# An antibody Fv modelled against a Rotaria LAGLIDADG homing endonuclease

Target sequence, possibly a single domain of the endonuclease: MPPFSNRSSSVRYLDLRGFNHFGHCQYYNDQQCSSLIRSPLGNQCEFLVIEVEKRTNIIDLVNKMNNLRSLNVRCRDRNKNDNELIKWLQTRLPSTCSFAKDSKFSNDIRLWIR

Starting Fv: VH: QVQLQESGPGLVKPSETLSLTCTVSGGSISSSDYYWGWIRQPPGKGLEWIGSINHSGKTLYNPSLKSRVTISVDTSKNQFSLKMNSMTAADTAVYYCARLKLFDDDDNSNNNYLAFDYWGQGTLVTVSS VL: QSALTQPPSVSGAPGQRVAISCTGSSANLEVLAPVHWYQQLPRTAPKLLIYGNKNRLSGVPDRFSGSQSGTSASLVITGLQPEDEADYFCQSIDLVEKRLVFGTGTKVTVL

Here is the predicted structure of the unmutated complex.
Amino acid sequence: MPPFSNRSSSVRYLDLRGFNHFGHCQYYNDQQCSSLIRSPLGNQCEFLVIEVEKRTNIIDLVNKMNNLRSLNVRCRDRNKNDNELIKWLQTRLPSTCSFAKDSKFSNDIRLWIR
Amino acid sequence: QVQLQESGPGLVKPSETLSLTCTVSGGSISSSDYYWGWIRQPPGKGLEWIGSINHSGKTLYNPSLKSRVTISVDTSKNQFSLKMNSMTAADTAVYYCARLKLFDDDDNSNNNYLAFDYWGQGTLVTVSS
Amino acid sequence: QSALTQPPSVSGAPGQRVAISCTGSSANLEVLAPVHWYQQLPRTAPKLLIYGNKNRLSGVPDRFSGSQSGTSASLVITGLQPEDEADYFCQSIDLVEKRLVFGTGTKVTVL
């Protein structure tokens, strides 16, 4: 049993995809992303798994979550081609960000933020 | 018309195991479209999700109850069941079974929502010596 | 404690408007998943009214409406009717703890 102080204050990994095994799918909108960014859990988060509505939501998460080191994201407005979305992000995010397709999920993009 | 009905004992002694069954009629528990859940409500209090199961036996449990709860499914009888060990007076509640349906978002076709659309009428379980 | 918090009671006269808030009360619920609303008439099972914040089920009167803003969701009943006297529960998902969470419940009284 972990110590009580380690459960909430030490949480650095957030997987916000919900009940994927139950088919639950929620793309976070502008307001929900803003609420996450301002929240205590969002502020301390280093590793985030999330689904978002707009590619601009990705920009906001990367720029405004100050402790974020890794982002696994599915974006609803990726068009038909994840490569187009990655190129779009590369021109708008710091050059220190690295990108890859998540080989486990064909629709996910993984970012490493330095 | 889907209907759910809880059955089982209304009285359980402290430290013993509660065993409830939910019988589904007017629909099939074998459908891959749904999950089947147990929810309880202490008298005069709010609702607490216990856990859910699908047709293949895949379960998700409330973490606060997981150590003493087992949910199972019998597709041949169109039933699913709850066992809860180590009952105490704090477990006295009305126990509901319900269907968990995945709803699509009309405005946003890639968003899905899980909600309980059909409920049994509930069965009171009292834990008393 | 990780409940969705609702006011214990609200009241209104027939024809009036009442609003019921549903607010995440722990760090794990500060980012709300979509909220569903249930009506529970006395000595009956809950009945789903609204799913996904705002979508009314077929047969639910349009005087019931729902919305979400930030970490709070709201159920509004306009044109309050005597038959609306019931307990109302919100429900969401705690995505961090991976559990379904119900609100504390609100009794609506029609004066």

The site centres on a target loop running from L16 to Y28, flanked by strand residues L14 and D15, a helical patch from Q31 to L41, and R76. Binder residues carry the prefix H: (heavy) or L: (light), and unprefixed residues belong to the target. Numbering is sequential along each chain.

All structures and binding outcomes here are computed, not measured. Each step applies swaps to the template, the best design so far, and is compared with it.

## The light chain at Q26, F19 and L14

Step 1 is L:A33Y+L:L100G. L:A33 grazes Q26, and L:L100 packs against F19. Were the binder to take on both swaps, the predicted result would be a loss of binding. No reliable pose emerges. Glycine removes a hydrophobic partner of F19 and tyrosine may crowd Q26, but their effects cannot be separated.

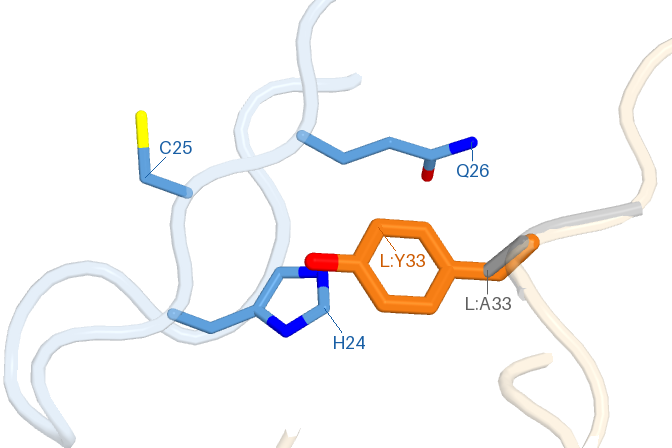
L:A33Y overlaid on the template's pose near H24, C25 and Q26, with the old side chain gray, the new one orange and target residues blue. Dashes in these pictures mark polar contacts in a single prediction; the discussion ignores those that don't recur across predictions.

Step 2 is L:V96F, at a CDR-L3 valine that only brushes L14 and L16. The computed verdict is strongly stabilizing for binding, and the variant becomes the template. Phenylalanine packs against L14 and L41, probably filling a hydrophobic patch that valine is too short to cover. H:Y35 and H:N112 also gain hydrogen bonds to the backbone of F22 and G23, respectively.

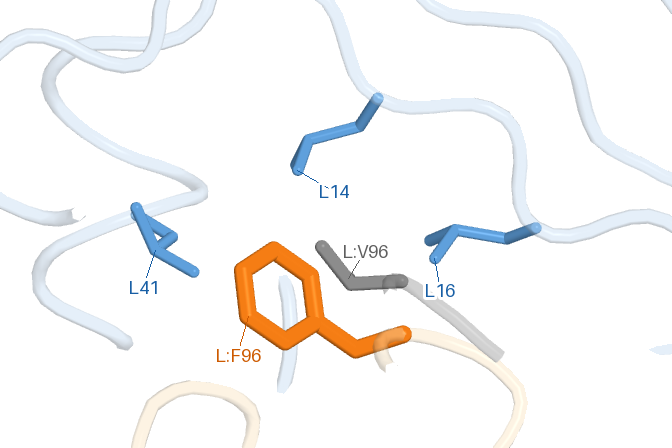
L:V96F beside L14, L16 and L41.

## Both chains around the central loop

Step 3 is H:K58I+L:E30V. The lysine lightly touches H21 and F22, and the glutamate grazes S35. Together the swaps are predicted to make the Fv bind much worse. Isoleucine packs on H21, but valine finds no lasting contact. The pose moves and H:N112 loses its bond to G23, suggesting a disturbed grip on the loop.

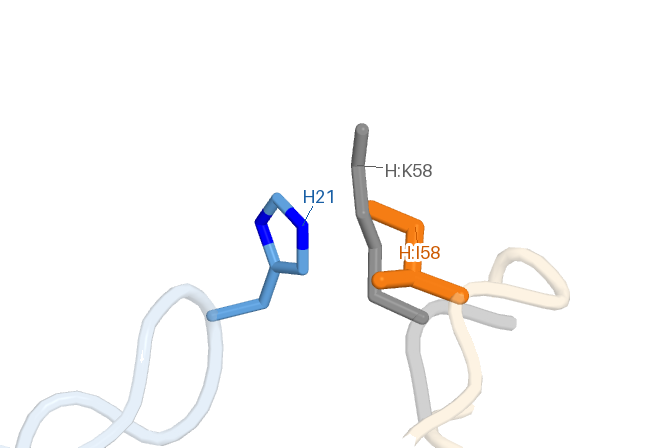
H:K58I beside H21.

Step 4, H:N110D+L:E30V, pairs the same glutamate swap with one at an asparagine lying against Y27 and R76. The model classes this mutant as affinity-reducing. Aspartate keeps Y27 and forms a salt bridge with R76, while valine again has no stable partner. The pose shifts and the bonds to the F22 and G23 backbone disappear, which may outweigh the new charge pair.

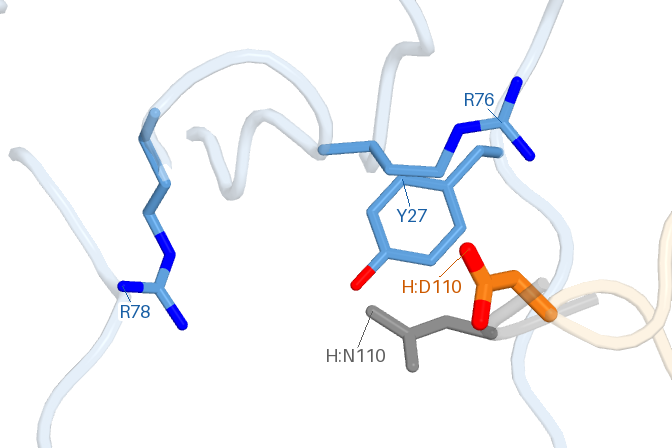
H:N110D near Y27, R76 and R78.

Step 5 is L:L95D+L:L100K. The first leucine rests on Q26 and Y28, the second on F19. Introduced into the template, these swaps severely compromise predicted affinity. The model cannot place the variant with confidence. Burying charges against aromatic rings is a likely cost, although neither swap is tested alone.

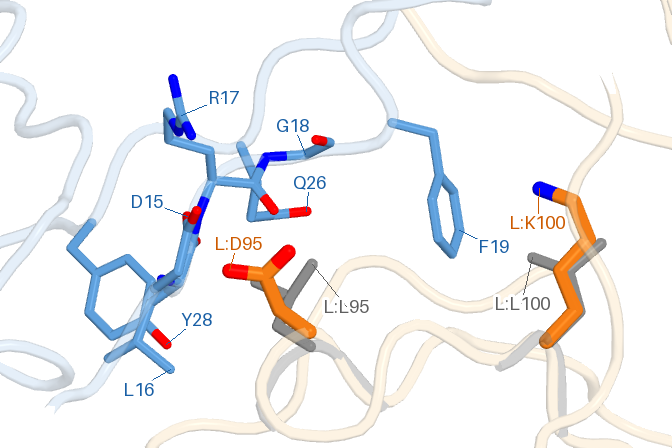
L:L95D+L:L100K overlaid on the template's pose near F19, Q26 and Y28.

Step 6 isolates H:K58I, at the lysine skirting H21 and F22. Were the template to take this swap alone, a large loss of binding would be expected. Isoleucine again packs on H21, and L:L29 loses its packing with L41. These small contact changes do not explain so large a drop.

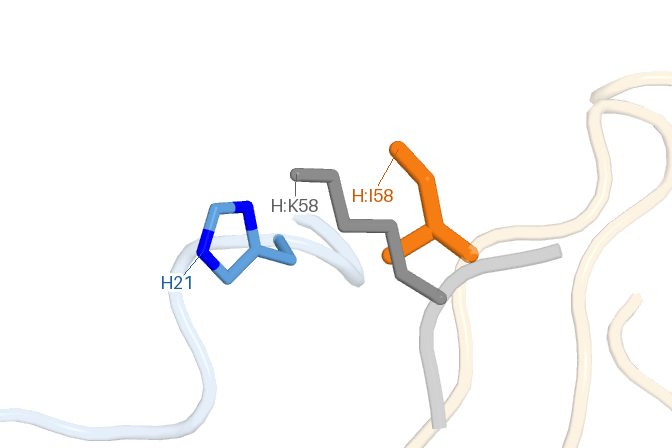
H:K58I as a single swap, beside H21.

Step 7 is H:S52Y+L:R99S. The serine sits against F22, and the arginine makes marginal contact with F19. The predicted verdict is strongly destabilizing for the complex. No dependable pose results. Tyrosine may not fit where serine already meets F22, though the missing arginine could also matter.

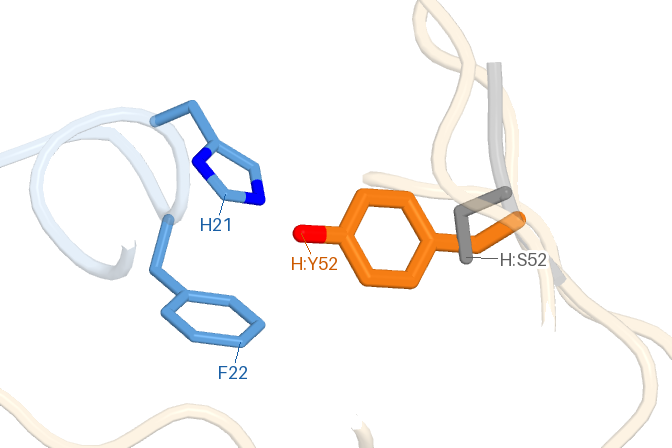
H:S52Y near H21 and F22.

Step 8 tests L:E30V alone, removing the glutamate that brushes S35. In the model, this makes the Fv bind far worse. Valine holds no steady contact, and the binder shifts, parting H:L100 from F22 and H:L102 from H24. The glutamate's slight contact does not explain its importance. The milder loss in step 4 hints that H:N110D partly compensates.

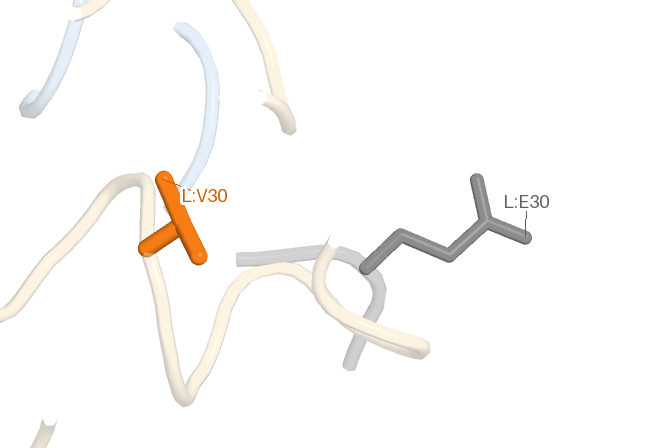
L:E30V, with the old binder overlaid on the new pose and no target residue close enough to draw.

## The heavy chain at H21 and F22

Step 9 is H:Y35A+H:K58I. The tyrosine packs on F22 and hydrogen-bonds to its backbone, while the lysine just reaches H21 and F22. The pair is classed as affinity-enhancing in the prediction and joins L:V96F in the template. Alanine gives up the hydrogen bond but still packs on F22, and isoleucine packs on H21. Since H:K58I alone scores poorly, removing the tyrosine ring may let the loop settle against isoleucine. H:Y35A is not tested alone, so it may instead help independently.

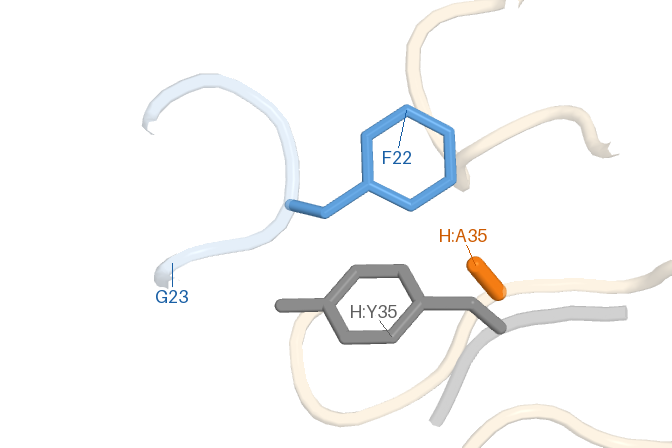
H:Y35A beside F22 and G23.

Step 10 is H:L60F+L:F96I. The leucine contacts F19 and F22, and the phenylalanine covers L14 and L41. Once introduced, the swaps greatly weaken computed affinity. H:F60 packs on F19, N20 and H21 in a shifted pose, while H:S52 and H:N54 lose F22. L:I96 merely grazes L16 and L41. Excess bulk at one position and too little reach at the other may both contribute.

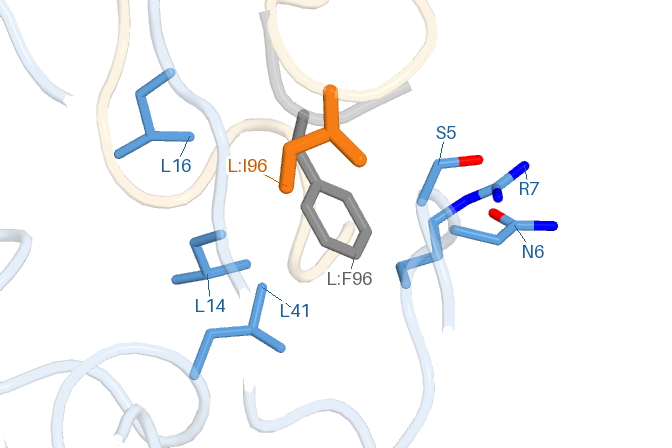
L:F96I near L14, L16 and L41.

Step 11 is H:N54D+L:E30T. The asparagine bonds to the H21 backbone and packs on F22, and the glutamate skims S35. Were the binder to adopt both, the modelled result would be a steep loss of binding. The variant has no well-defined pose. Aspartate lacks asparagine's side-chain hydrogen-bond donor, a plausible cause, but replacing L:E30 is already costly in step 8.

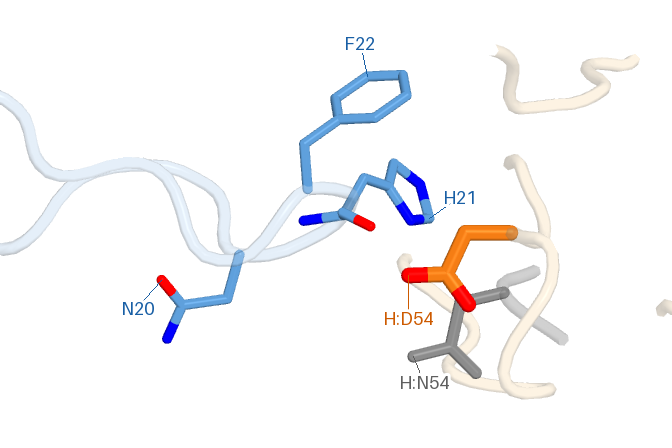
H:N54D near N20, H21 and F22.

Step 12 is H:L60Y, again at the leucine against F19 and F22. The computed verdict is sharply destabilizing for binding. Tyrosine packs on F19 and H21, the pose shifts, and H:S52 and H:N54 lose F22, just as in step 10. An aromatic ring here appears too large to leave F22 seated.

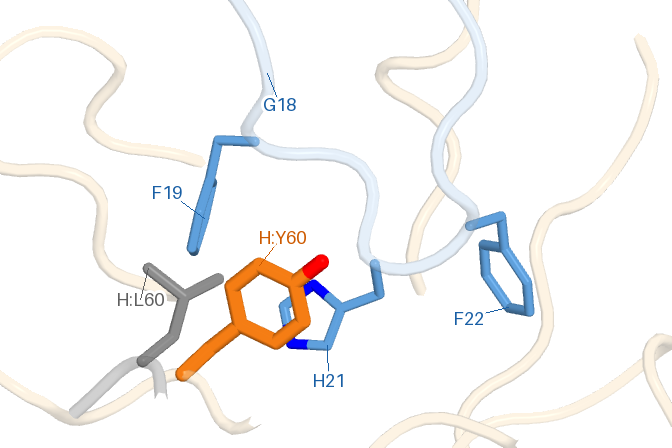
H:L60Y near F19, H21 and F22.

## CDR-L3, CDR-H3 and CDR-L1 along D15 to Q26

Step 13 is L:K98E. The lysine hydrogen-bonds to the backbone of D15 and R17 and lies against F19. The swap is predicted to make the Fv bind much more weakly. Glutamate scarcely reaches G18 and F19, and the binder moves. A carboxylate cannot donate hydrogen bonds to backbone carbonyls and may be repelled by D15. A new salt bridge from L:E30 to R38 evidently does not compensate.

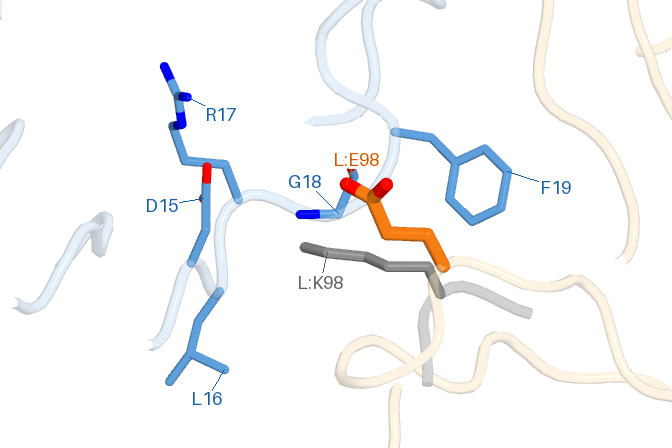
L:K98E near D15, R17 and F19.

Step 14 is H:N112Q+L:L29Y. The asparagine bonds to the backbone of G23 and C25 and packs on H24, while the leucine touches L16 and L41. The predicted class is affinity-reducing. H:Q112 keeps the C25 bond and bonds to H24 through its own backbone, but loses G23. L:Y29 makes no consistent contact. Either the longer amide or the lost leucine packing could be responsible.

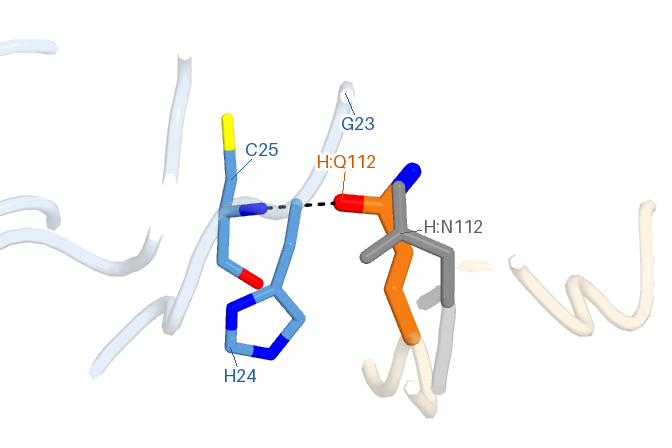
H:N112Q near G23, H24 and C25.

Step 15 is L:A33L+L:I93P. The alanine just touches Q26, and the isoleucine packs on F19. Introduced together, the swaps improve predicted affinity, and both are kept. Leucine packs on Q26, proline only brushes F19 and H24, and L:L95 gains contact with R17, G18 and F19. Leucine may fill a gap while proline reshapes CDR-L3, but neither can be credited alone.

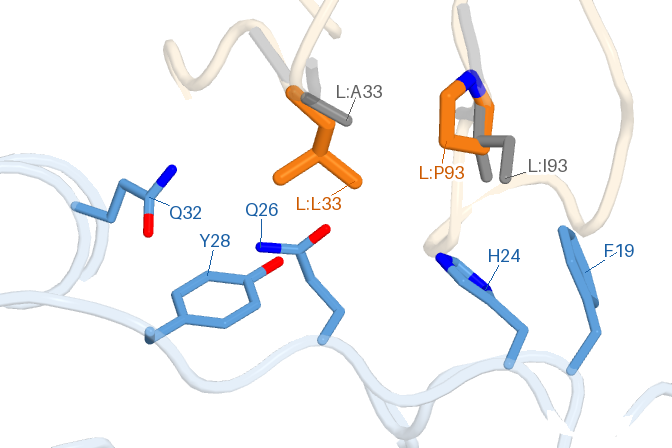
L:A33L+L:I93P near F19, H24 and Q26.

## The resulting interface

The best design overall carries H:Y35A+H:K58I+L:A33L+L:I93P+L:V96F. It has a confidently modelled interface and is predicted to bind far better than the starting Fv.

Final Fv: VH: QVQLQESGPGLVKPSETLSLTCTVSGGSISSSDYAWGWIRQPPGKGLEWIGSINHSGITLYNPSLKSRVTISVDTSKNQFSLKMNSMTAADTAVYYCARLKLFDDDDNSNNNYLAFDYWGQGTLVTVSS VL: QSALTQPPSVSGAPGQRVAISCTGSSANLEVLLPVHWYQQLPRTAPKLLIYGNKNRLSGVPDRFSGSQSGTSASLVITGLQPEDEADYFCQSPDLFEKRLVFGTGTKVTVL

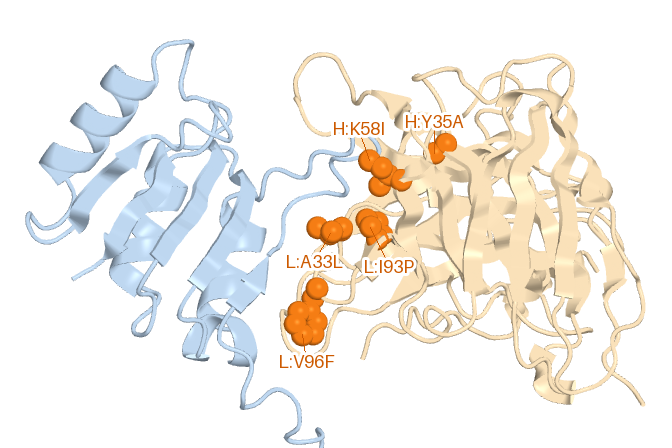
The final complex, with the target pale blue, the binder pale orange and side chains that differ from the start as orange spheres.

The predictions favor compact side chains around the target's aromatic loop. F22 is held by H:A35, H:S52, H:N54, H:L60, H:L100 and H:L114, while F19 meets leucines including L:L95 and L:L100. H:I58 suits H21 only alongside H:A35 among the designs tried. More bulk is favored on the light-chain side, with phenylalanine at L:96 covering L14 and L41, and leucine at L:33 meeting Q26 in combination with L:P93.

The favored polar contacts are hydrogen bonds to the target backbone, from lysine at L:98 and asparagines at H:54 and H:112. Glutamate is preferred at L:30 despite its slight contact. The predictions argue against aromatic rings at H:60, a negative charge at L:98 and valine at L:30. Less certainly, since these come from paired swaps, they also disfavor bulk at H:52 and charges in place of L:L95 and L:L100.